Engineer: The target is an SH3b domain-containing protein from Alternaria: MKVTALALAFLTSTAFALDPTVARRDPAAEMEKRAVVGATVLVDGLRYRTCPKTSCTAPGQYAKGTKIKLSCYTRTDTTTVNGDKGWAKVSGGVGNGRWVAMAKGTYVTWDAPLNAC

The starting nanobody, numbered sequentially along its chain, is: QVQLVESGGGLVQAGGSLRLSCAASGFTSSPVKMAWFRRAPGKEREFVAAIHLPLGMTFYTDSVKGRFTISRDHAKNTVSLQMNSLRPEDTAVYYCAAIVYDDGTSSMIYYWGQGTRVTVSA

The predicted pose of the binder on its target:
Amino acid sequence: MKVTALALAFLTSTAFALDPTVARRDPAAEMEKRAVVGATVLVDGLRYRTCPKTSCTAPGQYAKGTKIKLSCYTRTDTTTVNGDKGWAKVSGGVGNGRWVAMAKGTYVTWDAPLNAC
Amino acid sequence: QVQLVESGGGLVQAGGSLRLSCAASGFTSSPVKMAWFRRAPGKEREFVAAIHLPLGMTFYTDSVKGRFTISRDHAKNTVSLQMNSLRPEDTAVYYCAAIVYDDGTSSMIYYWGQGTRVTVSA
Repeated sequence: MKVTALALAFLTSTAFALDPTVARRDPAAEMEKRAVVGATVLVDGLRYRTCPKTSCTAPGQYAKGTKIKLSCYTRTDTTTVNGDKGWAKVSGGVGNGRWVAMAKGTYVTWDAPLNAC
Repeated sequence: QVQLVESGGGLVQAGGSLRLSCAASGFTSSPVKMAWFRRAPGKEREFVAAIHLPLGMTFYTDSVKGRFTISRDHAKNTVSLQMNSLRPEDTAVYYCAAIVYDDGTSSMIYYWGQGTRVTVSA
């Protein structure tokens, strides 16, 4: 994505005054809304639960390094884990429809923007 | 203002090596992850490698495992991608990404560099 170079060749320098080293928040990732986002489990024994609370039944757990997919996150009526109200909903595979604590991105990491539920 | 500066791209023959670097600055909250993505001509951007900064875990797409190594450099918020045994299919623009956790919304915010070109000739 080298819009900067094209704009310099085509437009005035003021229209292209942005420093090319300035990082861009990626609206293309948001424009390509994904129903499902790839993710990796970061800790052994990450429980997936029937609702986004630590009091909810945990039918199972994931090992560190497990690849999963997430559909959305919620912060509403959740247990706070490691200072984070966020819980992500698992999509597909083992744990489909279940919830994992996000814990400020220390329990699970994902590879594209995750939408709120 | 957040800045991501990639360096180390260039032209190399198949079987050769390159080391890419990405320096991140201007963050109000330190990134939780830094990653490399690439886009080959006519293809969609694809994940290459990532490092989770608090825990040090690394992640690679299958096609680069054993050949590429992501690591933190001595400078804070700086990562490198050592690319060995390069193949023509590794030819792409390589983008550094820094991922910041927004503790107000429980979301990951992606910041992208401008990219550095890597060309691997047969």

Analyst: Every structure and outcome here is a computer prediction, with nothing measured in a lab.

Engineer: What comes of aspartate in place of Tyr101 and tyrosine in place of Thr105, both in the binder's CDR3?

Analyst: The pair is computed to be unfavorable, so the starting design remains the reference. Tyr101 hydrogen-bonds to target Asp84 and rests against it and Lys104, while the backbone of Thr105 bonds to target Tyr73. The candidate has no reliable placement, and neither substitution can be blamed alone.

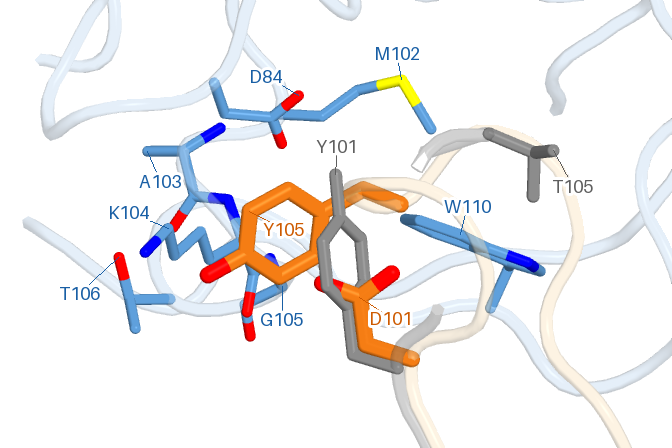
Aspartate at 101 and tyrosine at 105 are overlaid on the earlier pose near target Asp84 and Lys104, with old side chains gray, new ones orange and target residues blue. The close-ups each come from a single predicted structure, whose polar contacts are dashed; the discussion ignores those that don't recur across predictions.

Engineer: And asparagine in place of Leu55 in CDR2, with serine in place of Asp103 in CDR3?

Analyst: This is computed to be favorable, and it becomes the reference. Leu55 lies against target Leu42, whereas asparagine hydrogen-bonds to that residue's backbone. Asp103 only grazes target Arg75, whereas Ser103 bonds to it through its own backbone and touches target Asp84. Removing a negative charge near Asp84 may help, though the effects are not separated and binder His52 and Ser106 lose some contacts.

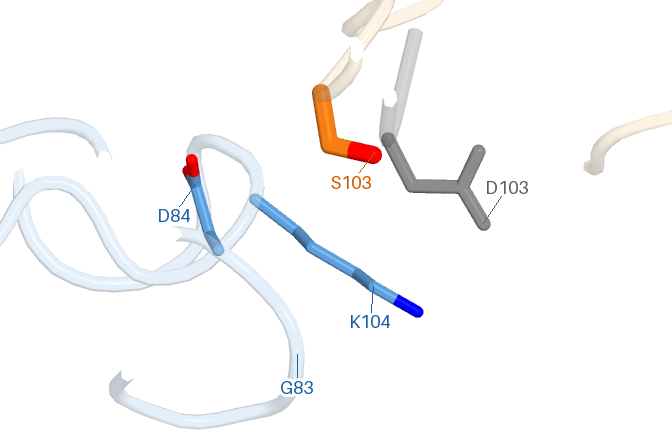
Serine in place of Asp103 is shown with target Gly83, Asp84 and Lys104.

Engineer: What about serine in place of Thr105?

Analyst: It is computed to be unfavorable, so threonine stays. The backbone bond to target Tyr73 survives. Binder Ser103 loses touch with target Asp84, and binder Met108 with target Thr109, while His52 in CDR2 regains a hydrogen bond. These shifts don't clearly explain the result.

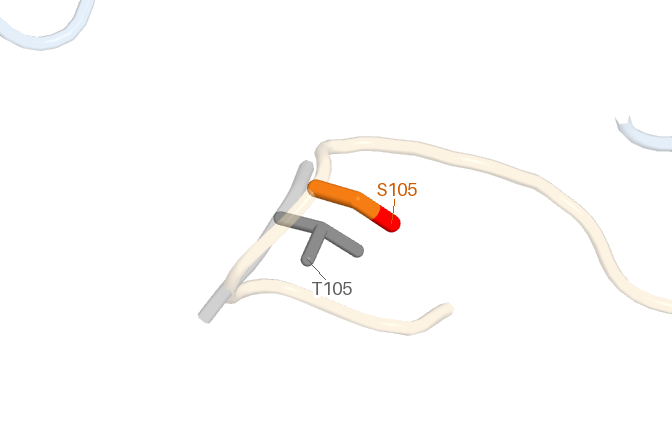
Serine in place of Thr105 is shown with no target residue near enough to draw.

Engineer: Further along CDR3, how does isoleucine do in place of Met108?

Analyst: The computed effect is strongly unfavorable. Methionine lies against target Thr109 and Trp110, and with isoleucine the complex is no longer predicted with confidence. A side chain that branches next to the backbone may fit poorly here.

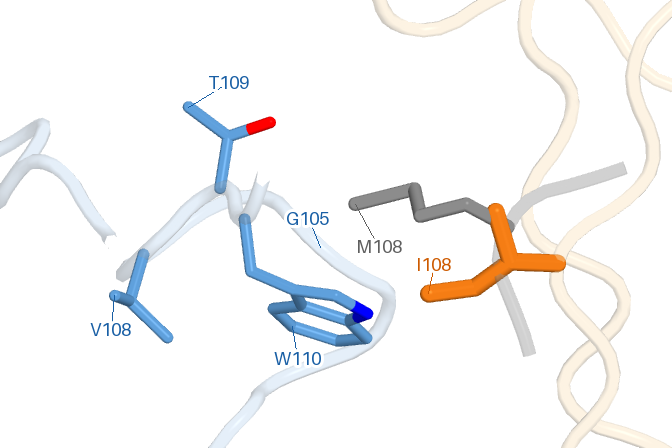
Isoleucine in place of Met108 is overlaid on the earlier pose beside target Thr109 and Trp110.

Engineer: And aspartate in place of Ser106 in the same loop?

Analyst: That is computed to be strongly unfavorable too. Serine sits against target Tyr73 and Met102 and hydrogen-bonds to Arg75. Aspartate might seem a partner for that arginine, but no dependable pose emerges. The site may be too tight, and target Asp84 nearby could repel an acid.

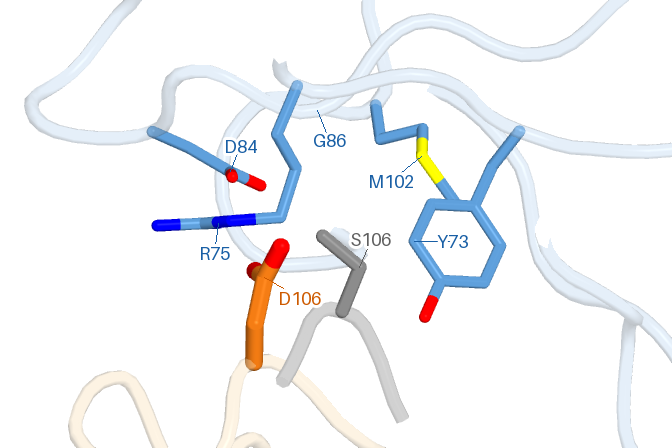
Aspartate in place of Ser106 is overlaid on the earlier pose among target Tyr73, Arg75, Asp84 and Met102.

Engineer: What does glutamine do in place of Met108?

Analyst: Glutamine is computed to be favorable and joins the reference. It keeps the contact with target Trp110 and adds a hydrogen bond to that residue's backbone. It is unbranched near the backbone like methionine, so the polar tip plausibly supplies the gain. Elsewhere, binder Lys33 also bonds to that backbone and binder Phe37 meets target Met31, though Asn55 loses its bond to target Leu42.

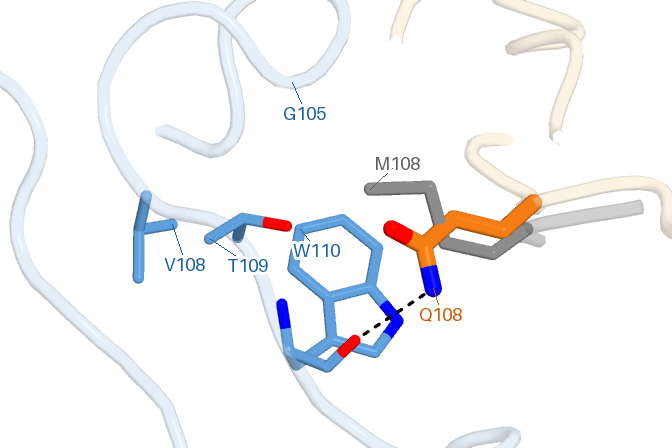
Glutamine in place of Met108 is shown with target Thr109 and Trp110.

Engineer: In CDR1, what about leucine in place of Lys33?

Analyst: It is computed to be unfavorable by a wide margin. Lysine hydrogen-bonds to target Thr109 and the backbone of Trp110. A leucine side chain can make neither bond, which may be why the candidate cannot be placed reliably.

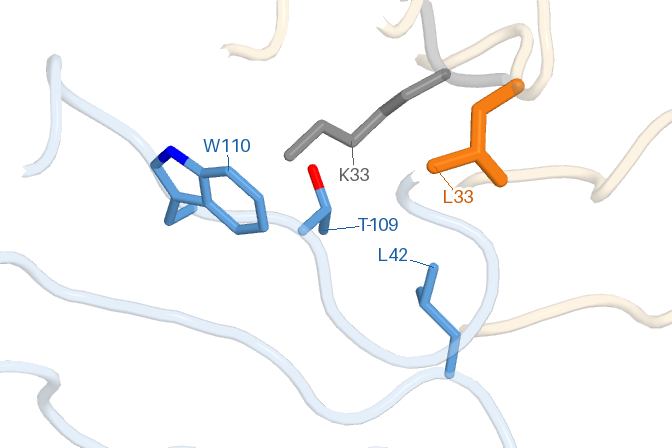
Leucine in place of Lys33 is shown with target Leu42, Thr109 and Trp110.

Engineer: Suppose the binder has histidine in place of Asn55 and methionine in place of Gln108.

Analyst: Together they are computed to be strongly unfavorable. Asn55 only brushes the target, while histidine rests on target Leu42 and bonds to the backbone of Thr106, and binder Met57 loses its Leu42 contact. Methionine at 108 still touches target Trp110 but gives up the backbone bond. It has already compared poorly with glutamine, and the larger drop here suggests that histidine adds a cost despite its new contacts.

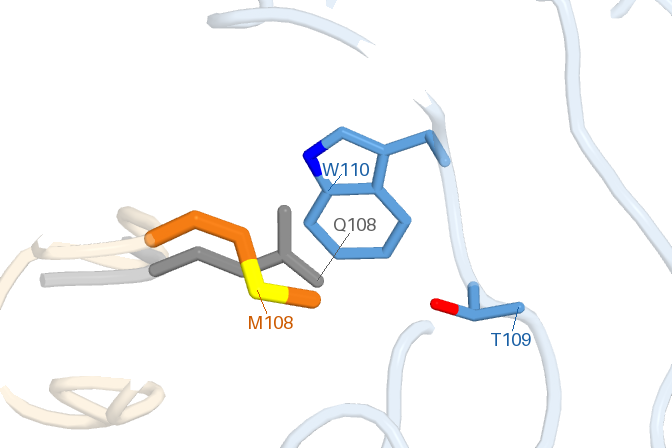
Methionine in place of Gln108 is shown with target Thr109 and Trp110.

Engineer: How does serine fare in place of Tyr101?

Analyst: This substitution is computed to be highly unfavorable. Tyrosine hydrogen-bonds to target Asp84 and also fits against Lys104, Gly105 and Trp110. Serine leaves the pose uncertain, probably because it keeps a hydroxyl but lacks the ring's reach and surface.

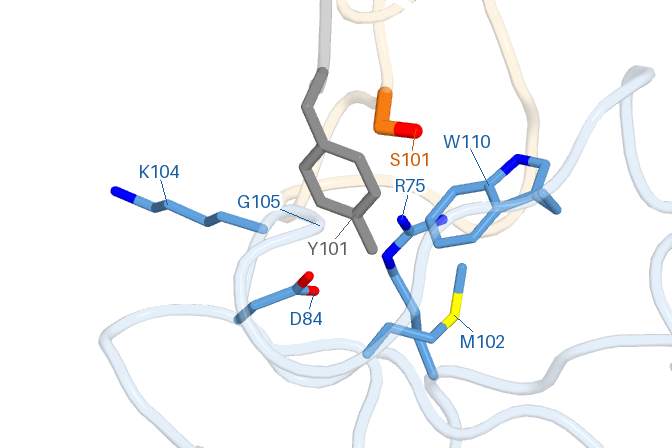
Serine in place of Tyr101 is shown with target Asp84, Lys104, Gly105 and Trp110.

Engineer: And histidine in place of Met57 in CDR2, with alanine in place of Ile109 in CDR3?

Analyst: The computed outcome is strongly unfavorable. Met57 covers target Leu42 and Lys64, and Ile109 leans on target Arg25. The candidate has no trustworthy pose. Both substitutions reduce nonpolar surface, and either could be responsible.

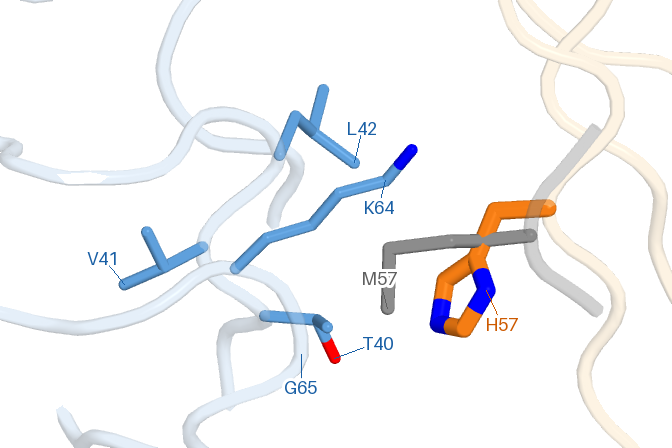
Histidine in place of Met57 is shown with target Thr40, Leu42 and Lys64.

Engineer: What about phenylalanine in place of Ser106?

Analyst: Phenylalanine is computed to be strongly unfavorable. In this reference, serine nestles among target Tyr73, Arg75 and Met102, bonding to Arg75, Asp84 and the backbone of Gly86. The ring yields no confident complex. Since aspartate also fares badly, limited room is the simplest inference.

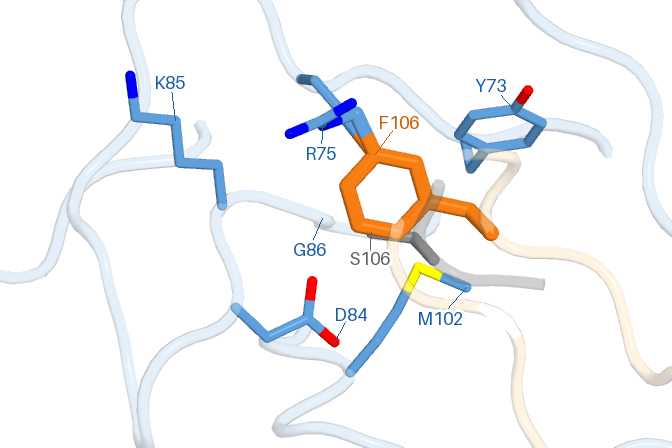
Phenylalanine in place of Ser106 is shown with target Tyr73, Arg75, Asp84 and Met102.

Engineer: Next door in CDR3, what happens with proline in place of Ser107?

Analyst: The change is computed to be favorable and is carried into the reference. Serine hardly reaches target Tyr73, whereas proline fits against Tyr73, Met102 and Trp110. Its nonpolar ring likely suits that patch and may steady the loop. Binder Tyr101 now reaches target Met102 as well, and target Arg75 gains bonds to the backbones of binder Asp102 and Thr105 while losing its bond to binder Gly104.

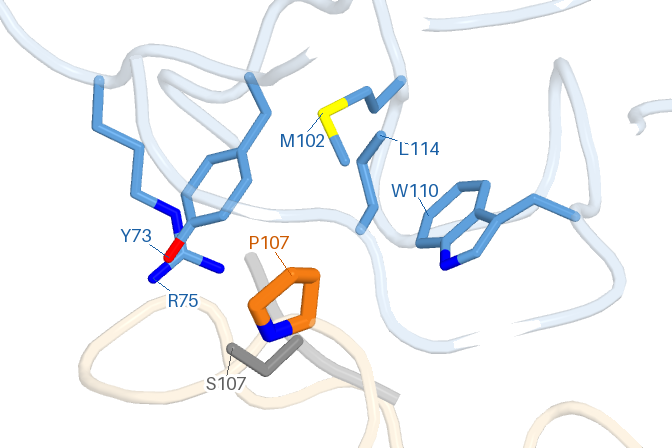
Proline in place of Ser107 is shown with target Tyr73, Met102 and Trp110.

Engineer: Then tryptophan in place of Ser106, along with aspartate in place of Pro107?

Analyst: That pair is computed to be very unfavorable. Ser106 now only skims target Arg75, while Pro107 occupies the nonpolar patch, and the candidate has no reliable pose. Tryptophan may crowd the loop and aspartate may bury a charge, but their shares are unknown.

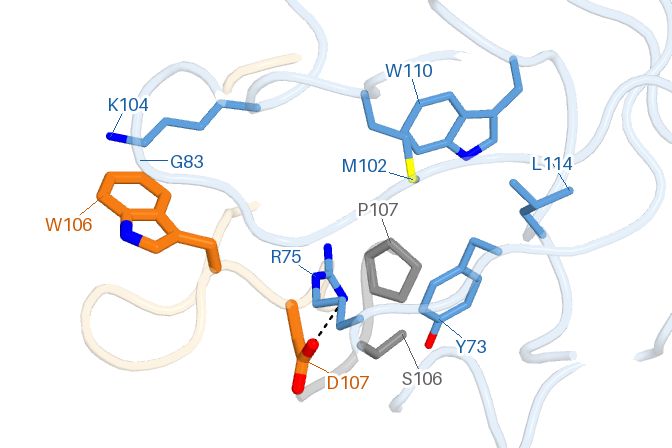
Tryptophan at 106 and aspartate at 107 are shown with target Tyr73, Arg75, Met102 and Trp110.

Engineer: How about tyrosine in place of Gln108?

Analyst: Tyrosine is computed to be unfavorable. Glutamine here bonds to target Trp110 and the backbone of Leu114, and touches Pro113. Tyrosine instead bonds to target Thr109 and the Trp110 backbone, and lies against Trp110. Binder Tyr101 and Pro107 both lose contact with target Met102, so the bulkier ring may displace the loop.

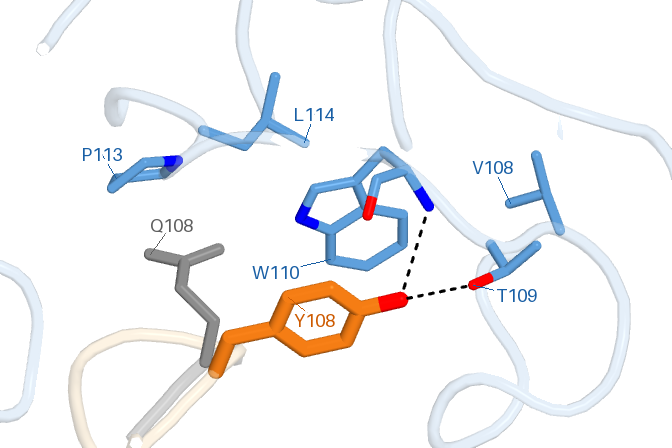
Tyrosine in place of Gln108 is shown with target Thr109, Trp110, Pro113 and Leu114.

Engineer: And tryptophan in place of Tyr101, with tyrosine in place of Pro107?

Analyst: These are computed to be strongly unfavorable together. Both original residues press against target Met102 and Trp110, and Tyr101 bonds to target Asp84. With no dependable pose for the candidate, overfilling that shared surface is only a plausible explanation.

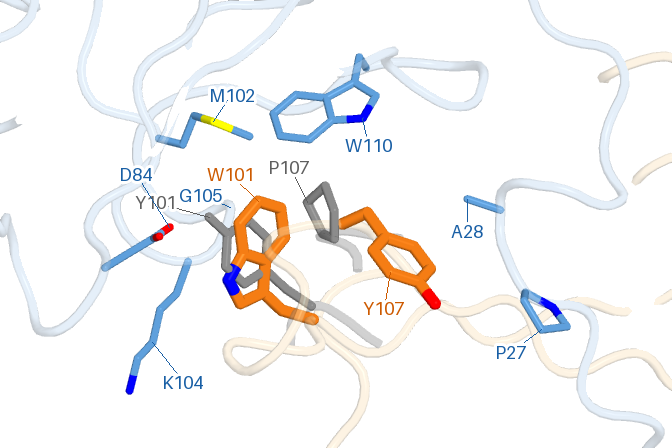
Tryptophan at 101 and tyrosine at 107 are shown with target Asp84, Met102, Lys104 and Trp110.

Engineer: What follows from leucine in place of Ile109 and threonine in place of Tyr110, both in CDR3?

Analyst: The candidate is computed to be markedly unfavorable. Ile109 rests on target Arg25, while Tyr110 pairs backbones with target Asp26 and lies against Met31. Their replacements make only glancing contact, and binder Gln3, Phe37 and Gln108 lose contacts too. The hold on this target loop appears to loosen, through either substitution or both.

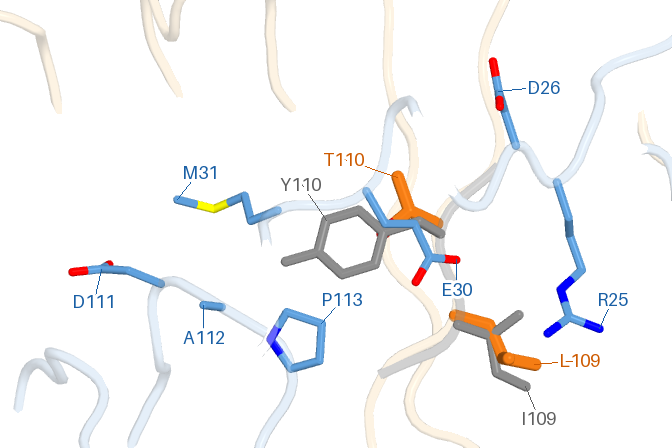
Leucine at 109 and threonine at 110 are shown with target Arg25, Asp26 and Met31.

Engineer: What if aspartate goes in place of both Ile109 and Tyr111 in the binder?

Analyst: A strongly unfavorable effect is computed. Both original side chains lie against target Arg25. Acids could in principle pair with it, yet no confident arrangement results, which suggests that packing along this arginine matters more than matching its charge.

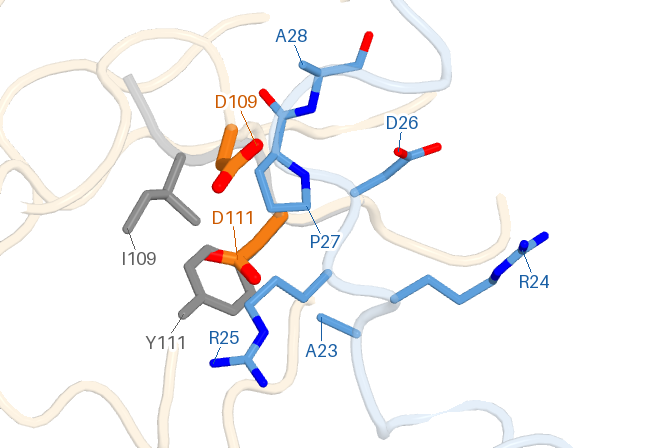
Aspartates at 109 and 111 are overlaid on the earlier pose near target Arg24, Arg25 and Asp26.

Engineer: And glutamate in place of Ser103, with methionine in place of Gln108?

Analyst: This is computed to be strongly unfavorable, and the reference stands. Glutamate keeps the backbone bond to target Arg75 and adds a salt bridge to Lys104. Methionine touches target Trp110, Ala112 and Pro113 but lacks glutamine's hydrogen bonds. That loss may contribute, as may an acid near target Asp84, but the pair doesn't separate them.

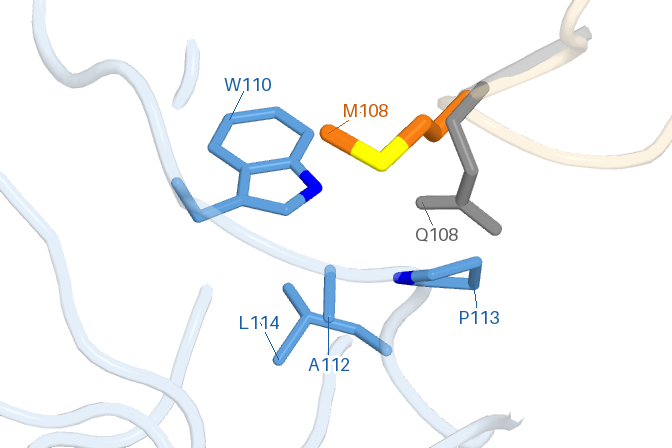
Methionine in place of Gln108 is shown with target Trp110, Ala112, Pro113 and Leu114.

Engineer: Which design comes out best overall?

Analyst: The one with Asn55, Ser103, Pro107 and Gln108, which is computed to be far more favorable than the start and has a confidently predicted interface: QVQLVESGGGLVQAGGSLRLSCAASGFTSSPVKMAWFRRAPGKEREFVAAIHLPNGMTFYTDSVKGRFTISRDHAKNTVSLQMNSLRPEDTAVYYCAAIVYDSGTSPQIYYWGQGTRVTVSA

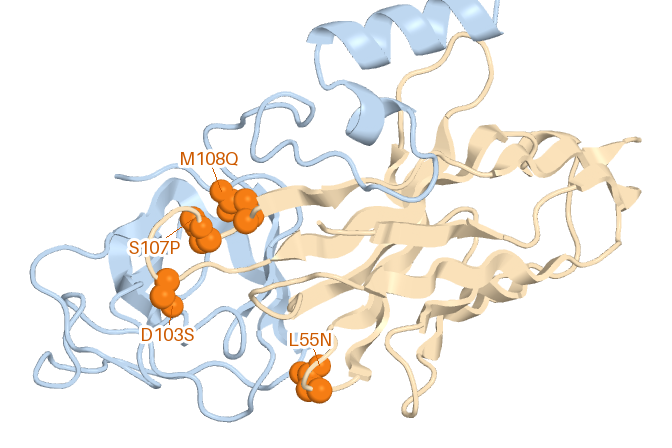
The whole complex is shown with the target pale blue, the binder pale orange and side chains that differ from the start as orange spheres.

Engineer: What does this target want from a binder?

Analyst: The predictions favor a closely fitted CDR3. That means tyrosine at 101 to reach target Asp84, proline at 107 against target Tyr73, Met102 and Trp110, and a flexible, hydrogen-bonding glutamine at 108. The loop's backbone engages target Arg75, with threonine preferred to serine at 105 and a small serine at 106. Asn55 and Ser103 are supported only as a pair.

Around that core, they favor lysine at 33 for its bonds to target Thr109 and Trp110. Binder Ile109, Tyr110 and Tyr111 pack along target Arg25 and Met31, and binder Met57 against target Lys64, though the evidence for these comes from paired substitutions. Framework residues Val2, Leu4 and Trp112 pair backbones with the target in the model but are never varied.

The predictions argue against bulk or an acid at 106, isoleucine or tyrosine at 108, shrinking 101, a nonpolar residue at 33, and trading the packing on target Arg25 for negative charge.